Side-chain preferences of a minibinder against an Aureimonas restriction endonuclease

The target is a restriction endonuclease from Aureimonas, or possibly one domain of it, and the binder is a 63-residue miniprotein.

Target sequence: MTLSETLDTIIDGAHAANDQFLTLSGGASVGEYGIEPFVSSNIAMRLWKTMNAHKGEIPANQPELTKFAVTLETPFWEIADEAGSRRAGRPVARFSQGERVDVVVWNGDNRPIGVVEVKRDFSFPAMRKDIDRISHLLAKHGHSAGGSLKWGSIVGLRAVWGESPRAPETVLGDFVSKLESCDELSNMNFRERHRSQRLDHPNEYEGRKFWGFDAFAIIFRMKRA

Starting binder sequence: MRLSKKLREIIFKEFFKFFSKPVFVPFPGKGKKRYVVTSEFFYKFEEFLAKIQEKLKEEEKKS

The two are predicted to dock like this:
């Protein structure tokens, strides 16, 4: 899959989660309640389905190990260890042993190739640590370091509250502007997508209106020299 | 449509039950366990959705 196809699949997964939650709840948006593991599970399932649909039949005796595998809640140290880096087996202090990645994609050799982090918020300050973690993983465990990682993605869910909420294009544009201005991240290329869902009628809480959600995704890859 | 506090509690309770019992499938040659997305995971996820829908219908009958 291309980076654009991966990004579209991730966005589709976030929206599938909301579609399922609307049906399940009788009209409540997943964006209202911040159920991140429900969203990450839908993203993982969609990545798994899409990637394996392009690779033909999975062998009956080892279906999960001969095609792209997708995992949830994988520790950062395990990703580092399996990527085949120069620093195999020892977690970096910045990535404590308790920290986990929401979604990991693995190739047919059981090596991690991509990571996805999901958050209830989409602002550059709120997501800076996740971007730094992705940058570190790609720099230390990507191709230039003899590792297997190819890309990392962040996914932000923005709950849309208020009488006149900011347009998602403006929110994304501000985020991208800050990202492009950050010299520490200039070693990576990125692509972005957004898609919004709106309720037929807003959900009202104590004089506040909830209209739906915006899903934003940004996928990062190391620049070539 | 507003989700009542009671319905929210039902959904969150079932969600935590589903994710509190992870399904691990070891990769060959590694011995490590992960939450692996498989065809079985899809089946269990559909059971989870059906269970939540059943409980929500039961609560609607009480109201």
């Amino acid at each position: 899959m291309t980076l654009s196809e991966t990004l579209d699949t991730i966005i589709d997964g976030a929206h599938a989660a909301n579609d399922q939650f609307l049906t399940l709840s009788g009209g409540a948006s997943v964006g209202e309640y911040g159920i991140e593991p429900f969203v990450s599970s839908n993203i993982a399932m969609r990545l798994w389905k899409t990637m394996n649909a392009h690779k033909g039949e999975i062998p009956a005796n080892q279906p999960e190990l001969t095609k792209f595998a997708v995992t949830l809640e994988t520790p950062f140290w395990e990703i580092a260890d399996e990527a085949g880096s120069r620093r195999a087996g020892r977690p970096v202090a910045r990535f404590s042993q308790g920290e986990r990645v929401d979604v990991v994609v693995w190739n047919g050799d059981n090596r991690p190739i991509g990571v996805v982090e999901v958050k209830r918020d989409f602002s550059f300050p709120a997501m800076r640590k996740d971007i730094d973690r992705i940058s570190h993983l790609l720099a230390k465990h990507g191709h230039s370091a003899g590792g297997s990682l190819k890309w990392g993605s962040i996914v932000g869910l923005r709950a849309v509250w208020g009488e006149s909420p900011r347009a998602p294009e403006t929110v994304l544009g501000d985020f991208v502007s800050k990202l492009e201005s950050c010299d520490e991240l200039s070693n990576m290329n990125f692509r972005e997508r957004h898609r919004s869902q709106r309720l037929d009628h807003p959900n009202e809480y104590e004089g506040r209106k909830f209209w739906g959600f915006d899903a934003f995704a940004i996928i990062f890859r190391m620049k070539r020299a | 449509m507003r989700l009542s506090k009671k319905l929210r509690e039902i959904i969150f309770k079932e969600f935590f039950k589903f994710f509190s019992k992870p399904v691990f499938v070891p990769f060959p040659g590694k011995g490590k366990k992960r939450y692996v997305v498989t065809s079985e995971f899809f089946y269990k996820f559909e059971e989870f959705l059906a269970k939540i829908q059943e409980k929500l219908k039961e609560e609607e009958k009480k109201s």

The target's site combines a largely hydrophobic helical surface, including F21, Y33, F38, M45 and W48, with a strand running through V70 and L72 and the nearby acidic residues E73, E78 and E82. The binder meets it with an N-terminal tail, two helices and the long loop between them. All structures and binding effects described here are computational estimates, which only experiments could confirm. Each round makes one or more swaps in the working design, the best binder so far.

(1) Y35→I replaces a loop tyrosine that rests against target L72 and E73 and shares a backbone hydrogen bond with L72. The variant is predicted to bind better and becomes the working design. Isoleucine keeps the same contacts, so they do not explain the gain, although its β-branched side chain may favor the extended backbone that pairs with the target strand.

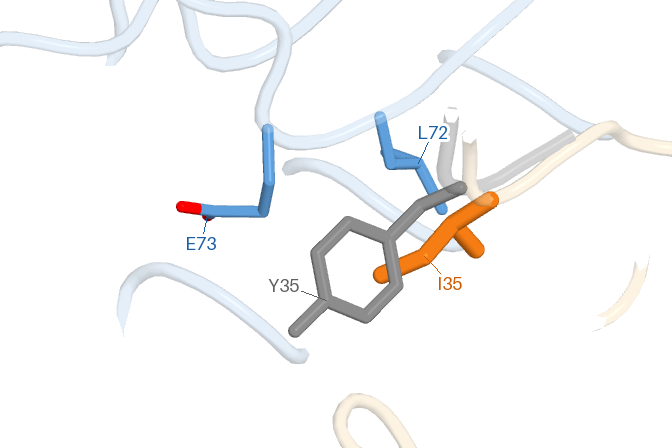
Y35→I beside target L72 and E73, with the old side chain gray, the new one orange and target residues blue. Only one of the repeated predictions is pictured each time, with dashes for its possible hydrogen bonds; a bond that most other predictions lack is treated as absent in the text.

(2) F45→L alters a second-helix residue lying against target F38, S41 and M45. The swap is expected to reduce affinity and is dropped. Leucine still reaches F38 and M45 but loses S41, suggesting that the larger ring covers this surface more fully.

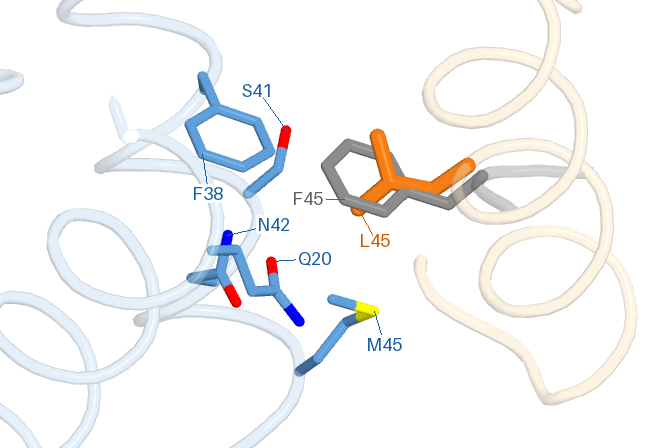
F45→L with target Q20, F38, S41, N42 and M45.

(3) F27→Q + T38→V changes a loop phenylalanine touching target A69, W106 and N110, and a threonine grazing target W48 and A60. The pair ranks far lower and is discarded. No reliable bound arrangement emerges. Lost aromatic packing is a plausible cause, but the two swaps cannot be separated.

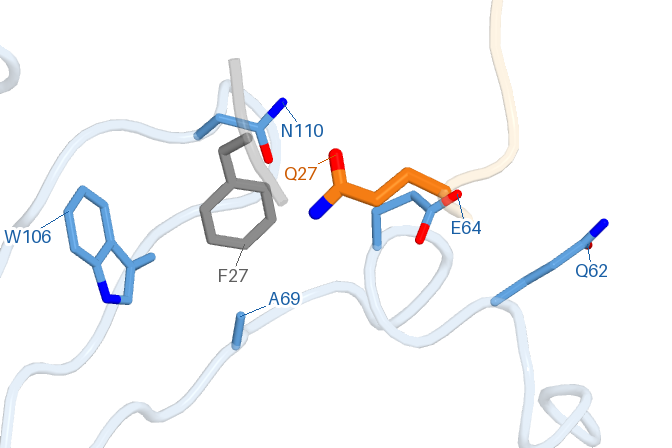
F27→Q, superimposed on the earlier design's pose, with target A69, W106 and N110.

(4) K30→R exchanges a loop lysine that forms a salt bridge with target D81. Predicted binding is essentially unchanged, and lysine stays. Arginine only brushes target E82, which suggests that the original bridge contributes little.

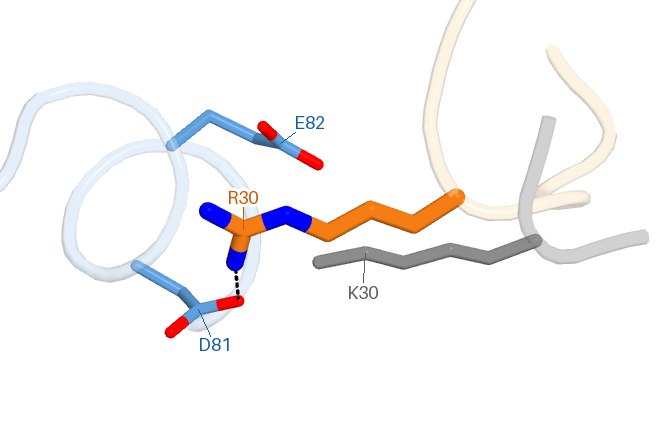
K30→R near target D81 and E82.

(5) P28→N + K32→R + T38→E acts on the loop, where the proline has no consistent partner, the lysine touches target E78 and the threonine skims target W48 and A60. The combination is predicted to diminish binding sharply and is rejected. The binder cannot be placed with confidence, perhaps because losing proline loosens the loop or because glutamate is poorly suited to nonpolar neighbors.

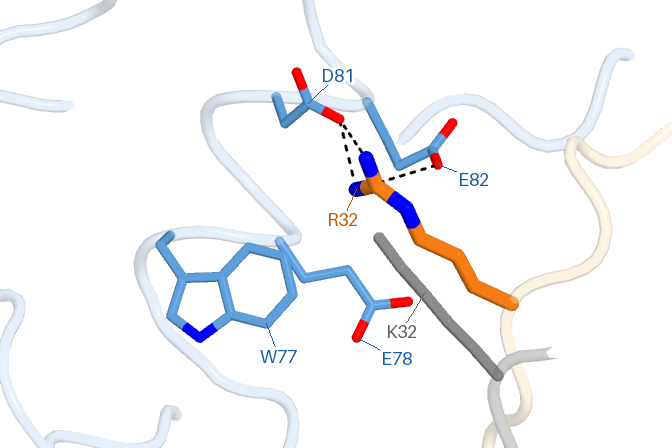
K32→R with target W77, E78, D81 and E82.

(6) I11→Y + L49→Y affects both helices, replacing an isoleucine against target F21 and I35 and a leucine against target F38. This variant is predicted to bind far worse and is not kept. It yields no dependable complex, and one or both tyrosines may be too bulky or polar for this hydrophobic surface.

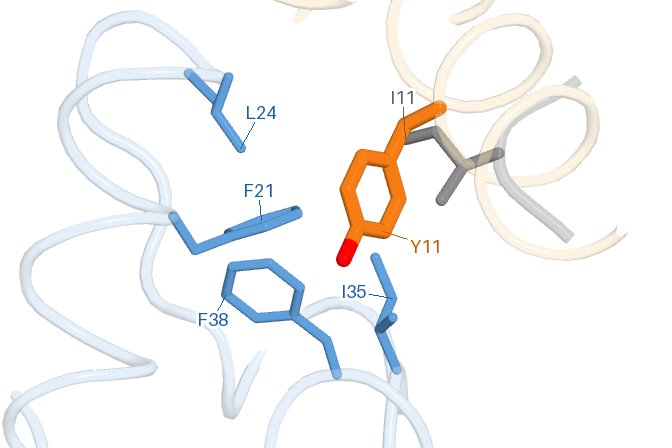
I11→Y among target F21, L24, I35 and F38.

(7) R34→T + V37→A shortens two loop residues. The arginine lies on target T71 and W106 and forms salt bridges with E78 and E82, while the valine nestles among target A44, M45, W48 and V70, its backbone hydrogen-bonded to the latter two. The swaps are expected to reduce affinity greatly and are abandoned. The binding mode becomes uncertain, plausibly through lost charge pairing, an underfilled pocket or both.

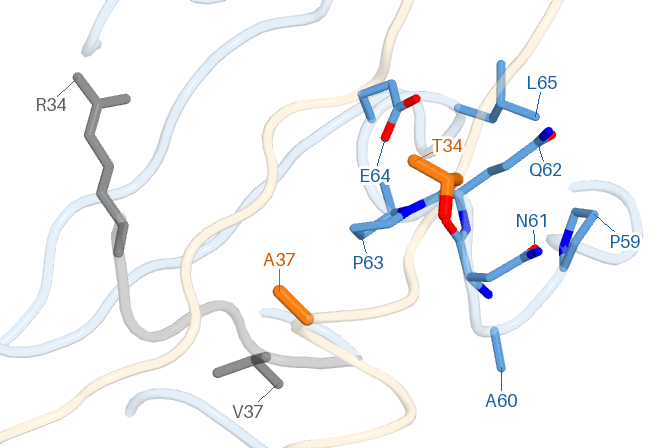
R34→T + V37→A, overlaid on the earlier design's pose, with target residues P59 through L65.

(8) V37→F + F42→T enlarges that same valine and replaces a second-helix ring resting on target M45, W48 and K49. The result ranks far below the working design, which stands. With no trustworthy structure to inspect, crowding at binder position 37 and lost packing at 42 both remain possible causes.

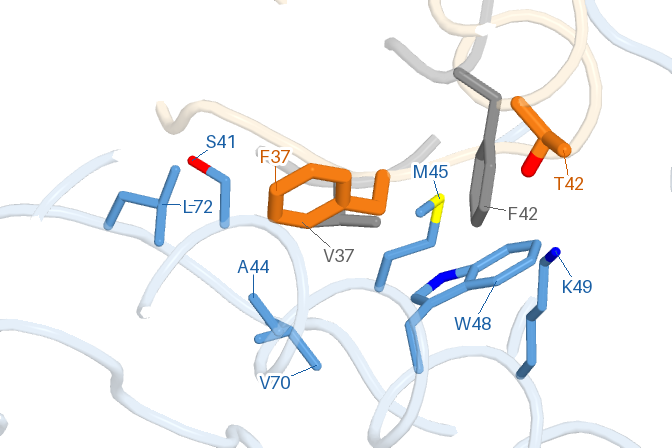
V37→F + F42→T with target A44, M45, W48, K49 and V70.

(9) V37→F + T38→E + F41→M changes the pocket valine, its lightly engaged neighbor and a phenylalanine contacting target M45 and L72. The set is predicted to diminish binding severely and is discarded. Again no convincing complex forms. Both V37→F and T38→E appeared in earlier large losses, which casts suspicion on each without isolating either.

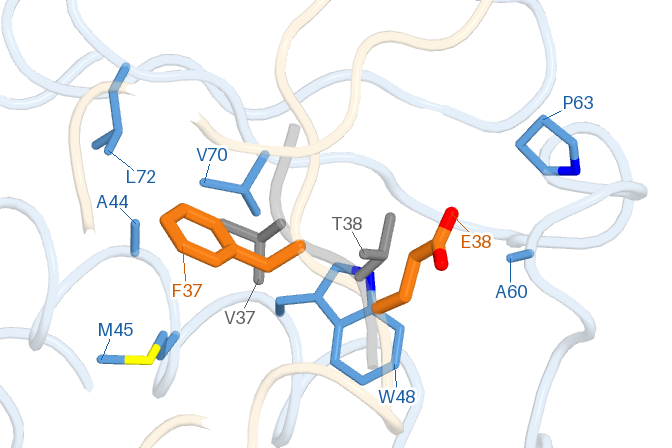
V37→F + T38→E with target M45, W48, A60, P63 and V70.

(10) R8→M replaces a first-helix arginine leaning on target Y33. The variant ranks about level and is not adopted. Methionine keeps Y33 and adds target F21, so this position seems to need a long side chain more than a charge.

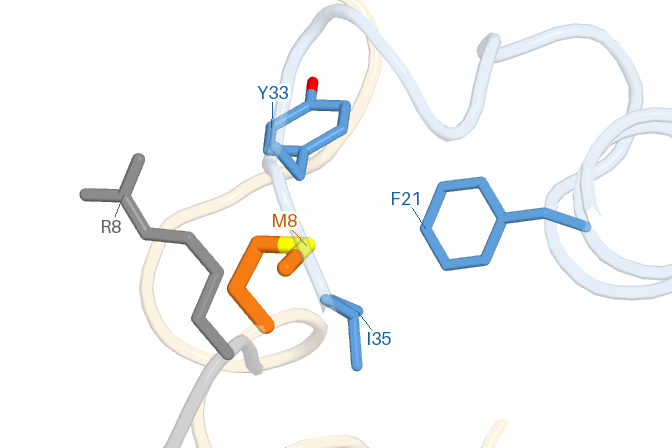
R8→M near target F21, Y33 and I35.

(11) F15→I + S20→K + V37→I alters a first-helix ring touching target I35, P37 and F38, a serine without a regular partner, and the pocket valine. Expected affinity is about the same, so the working design remains. Binder I15 retains only target I35, whereas binder I37 keeps the valine's contacts and adds target L72. A loss and a gain may cancel.

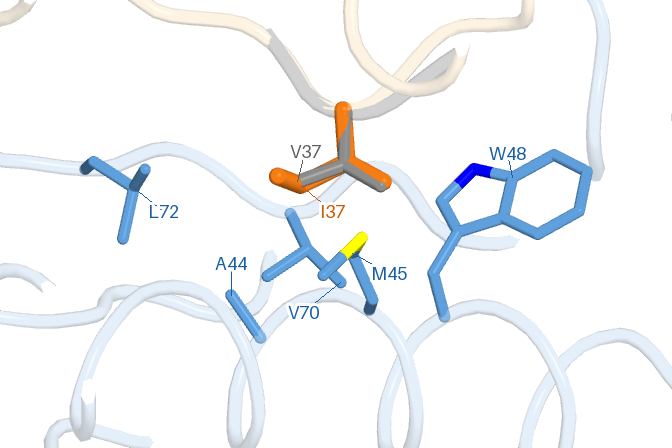
V37→I among target A44, M45, W48, V70 and L72.

(12) F12→Y + S20→K changes two first-helix residues, neither in sustained contact with the target in the working design. The pair is predicted to boost binding greatly, and both swaps are carried forward. Y12 now meets target I35, while K20 stays free. Binder L7 and I11 gain contacts around target L24 and S25, though others lapse, including that of binder L49 with target F38. Tyrosine may reseat the helix, but a contribution from lysine cannot be excluded.

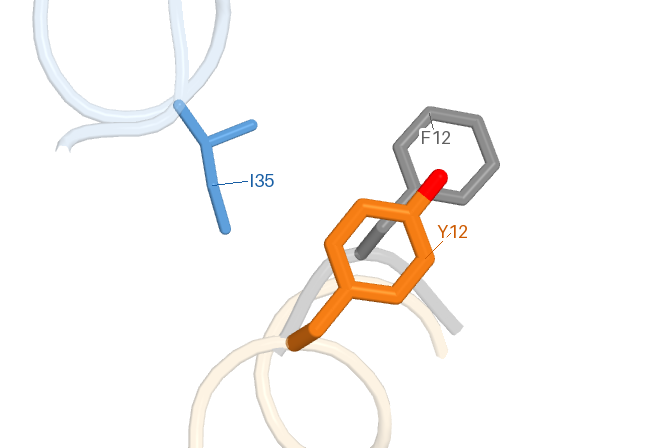
F12→Y beside target I35.

(13) M1→E + R8→M replaces the terminal methionine, which touches target G26 and G27 and hydrogen-bonds through its backbone to Y205, along with the arginine on target Y33. Predicted binding hardly moves, and neither swap is retained. The glutamate only grazes target S25 and G26, while the new methionine meets target F21, S25 and Y33, possibly offsetting a looser tail.

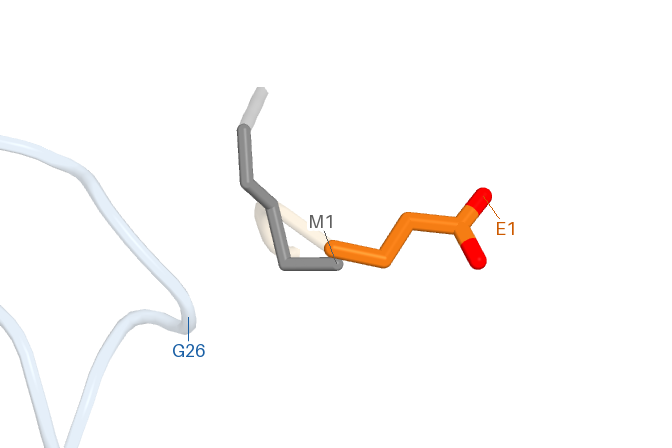
M1→E near target G26, with the old binder superimposed on the new pose.

(14) P28→T + L56→N changes a proline that now touches target N110 and makes a backbone hydrogen bond to it, and a second-helix leucine skimming target T23 and L24. The variant ranks alongside the working design and is set aside. Threonine keeps the contact without the bond, and asparagine remains marginal, suggesting some tolerance at both positions.

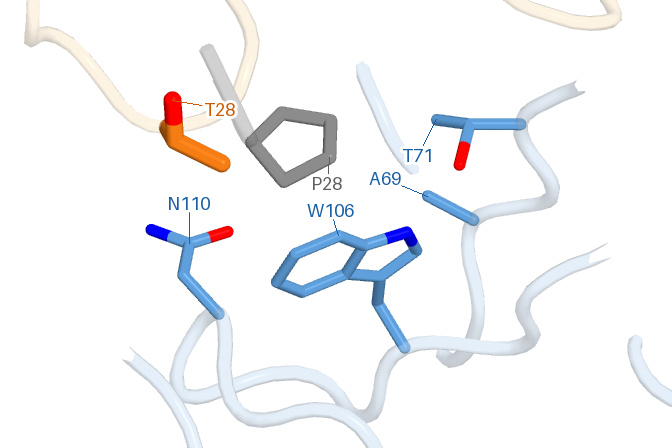
P28→T with target A69, T71, W106 and N110.

(15) P28→N + K30→S + L49→A replaces that proline, a lysine now paired with target E82 and touching N110, and a leucine now against target L24. The variant is predicted to bind worse and is dropped. Asparagine touches N110 without the hydrogen bond, serine has no lasting partner, and alanine scarcely reaches target Q20 and L24. Binder L3, L7 and I11 also lose packing, so several small losses may add up.

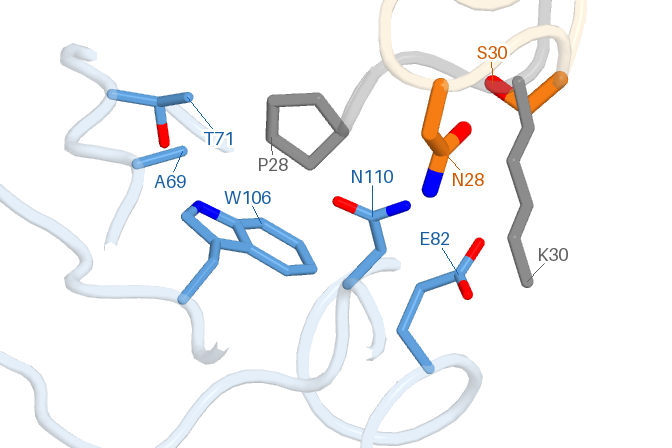
P28→N + K30→S with target E82, W106 and N110.

(16) M1→K substitutes the methionine beside target G26, G27 and Y205. It ranks lower, and methionine stays. Lysine touches G27 and Y205 and even adds a backbone hydrogen bond to G27, so its own contacts do not explain the decline. The cost may lie in binder L7 and I11 losing their contacts around target L24 and S25.

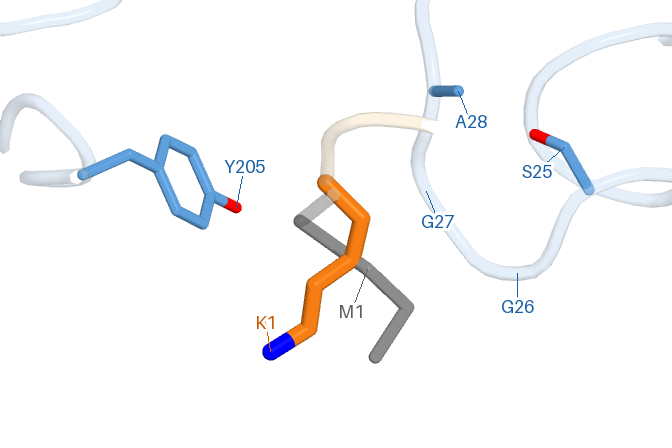
M1→K with target S25 through A28 and Y205.

(17) F19→Y + F48→V + L49→A changes a first-helix ring against target P37, L72 and E73, a second-helix ring against target L24 and F38, and the leucine on target L24. The combination is expected to enhance affinity and becomes the working design. Tyrosine preserves the packing and adds a hydrogen bond to target E73. The two smaller residues largely withdraw, while binder F45 gains target S41 and N42. The new bond and closer seating of F45 may both help, though no swap is isolated. The L7 and I11 contacts lost in round 16 vanish here too, so they appear dispensable.

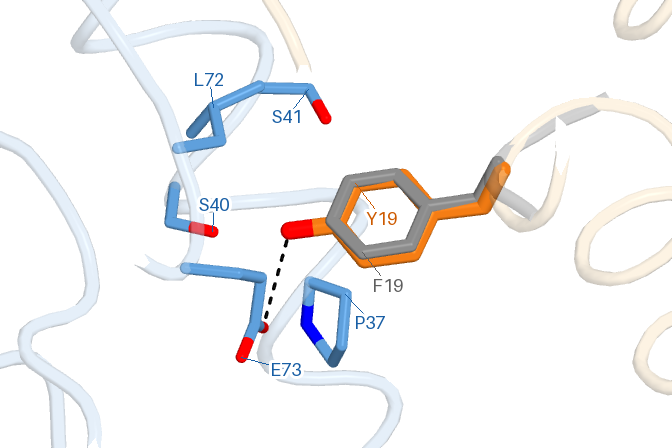
F19→Y with target P37, S40, S41, L72 and E73.

The best design overall is that of round 17, which carries F12→Y + F19→Y + S20→K + Y35→I + F48→V + L49→A. It is predicted to bind far better than the starting binder, with a confidently modelled interface.

Final binder sequence: MRLSKKLREIIYKEFFKFYKKPVFVPFPGKGKKRIVVTSEFFYKFEEVAAKIQEKLKEEEKKS

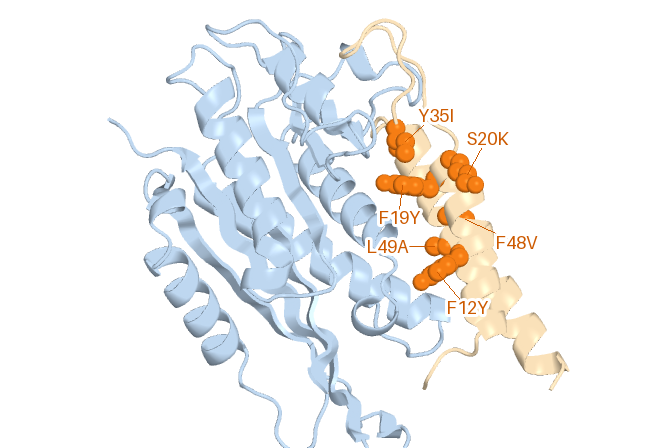
The whole final complex, with the target pale blue, the binder pale orange and side chains that differ from the start shown as orange spheres.

The predictions favor a binder whose loop pairs with the target strand while its helices cover the neighboring hydrophobic surface. In the binder's loop, isoleucine is preferred to tyrosine at 35, opposite target L72, and position 37 suits valine, or perhaps isoleucine, beside target M45, W48 and V70. Binder R34, paired with target E78, and the aromatic F27 appear worth keeping, although each was changed only alongside another swap.

On the helices, binder F15, F41, F42 and F45 carry the packing across target F38, M45 and W48, with direct evidence for phenylalanine over leucine at 45. Tyrosines at binder positions 12 and 19 belong to favored combinations, the latter bonding to target E73, and positions 48 and 49 can be small in that setting. The predictions argue against lysine at binder position 1 and, on the weaker evidence of combined swaps, against alanine or phenylalanine at 37, glutamate at 38, and paired tyrosines at 11 and 49.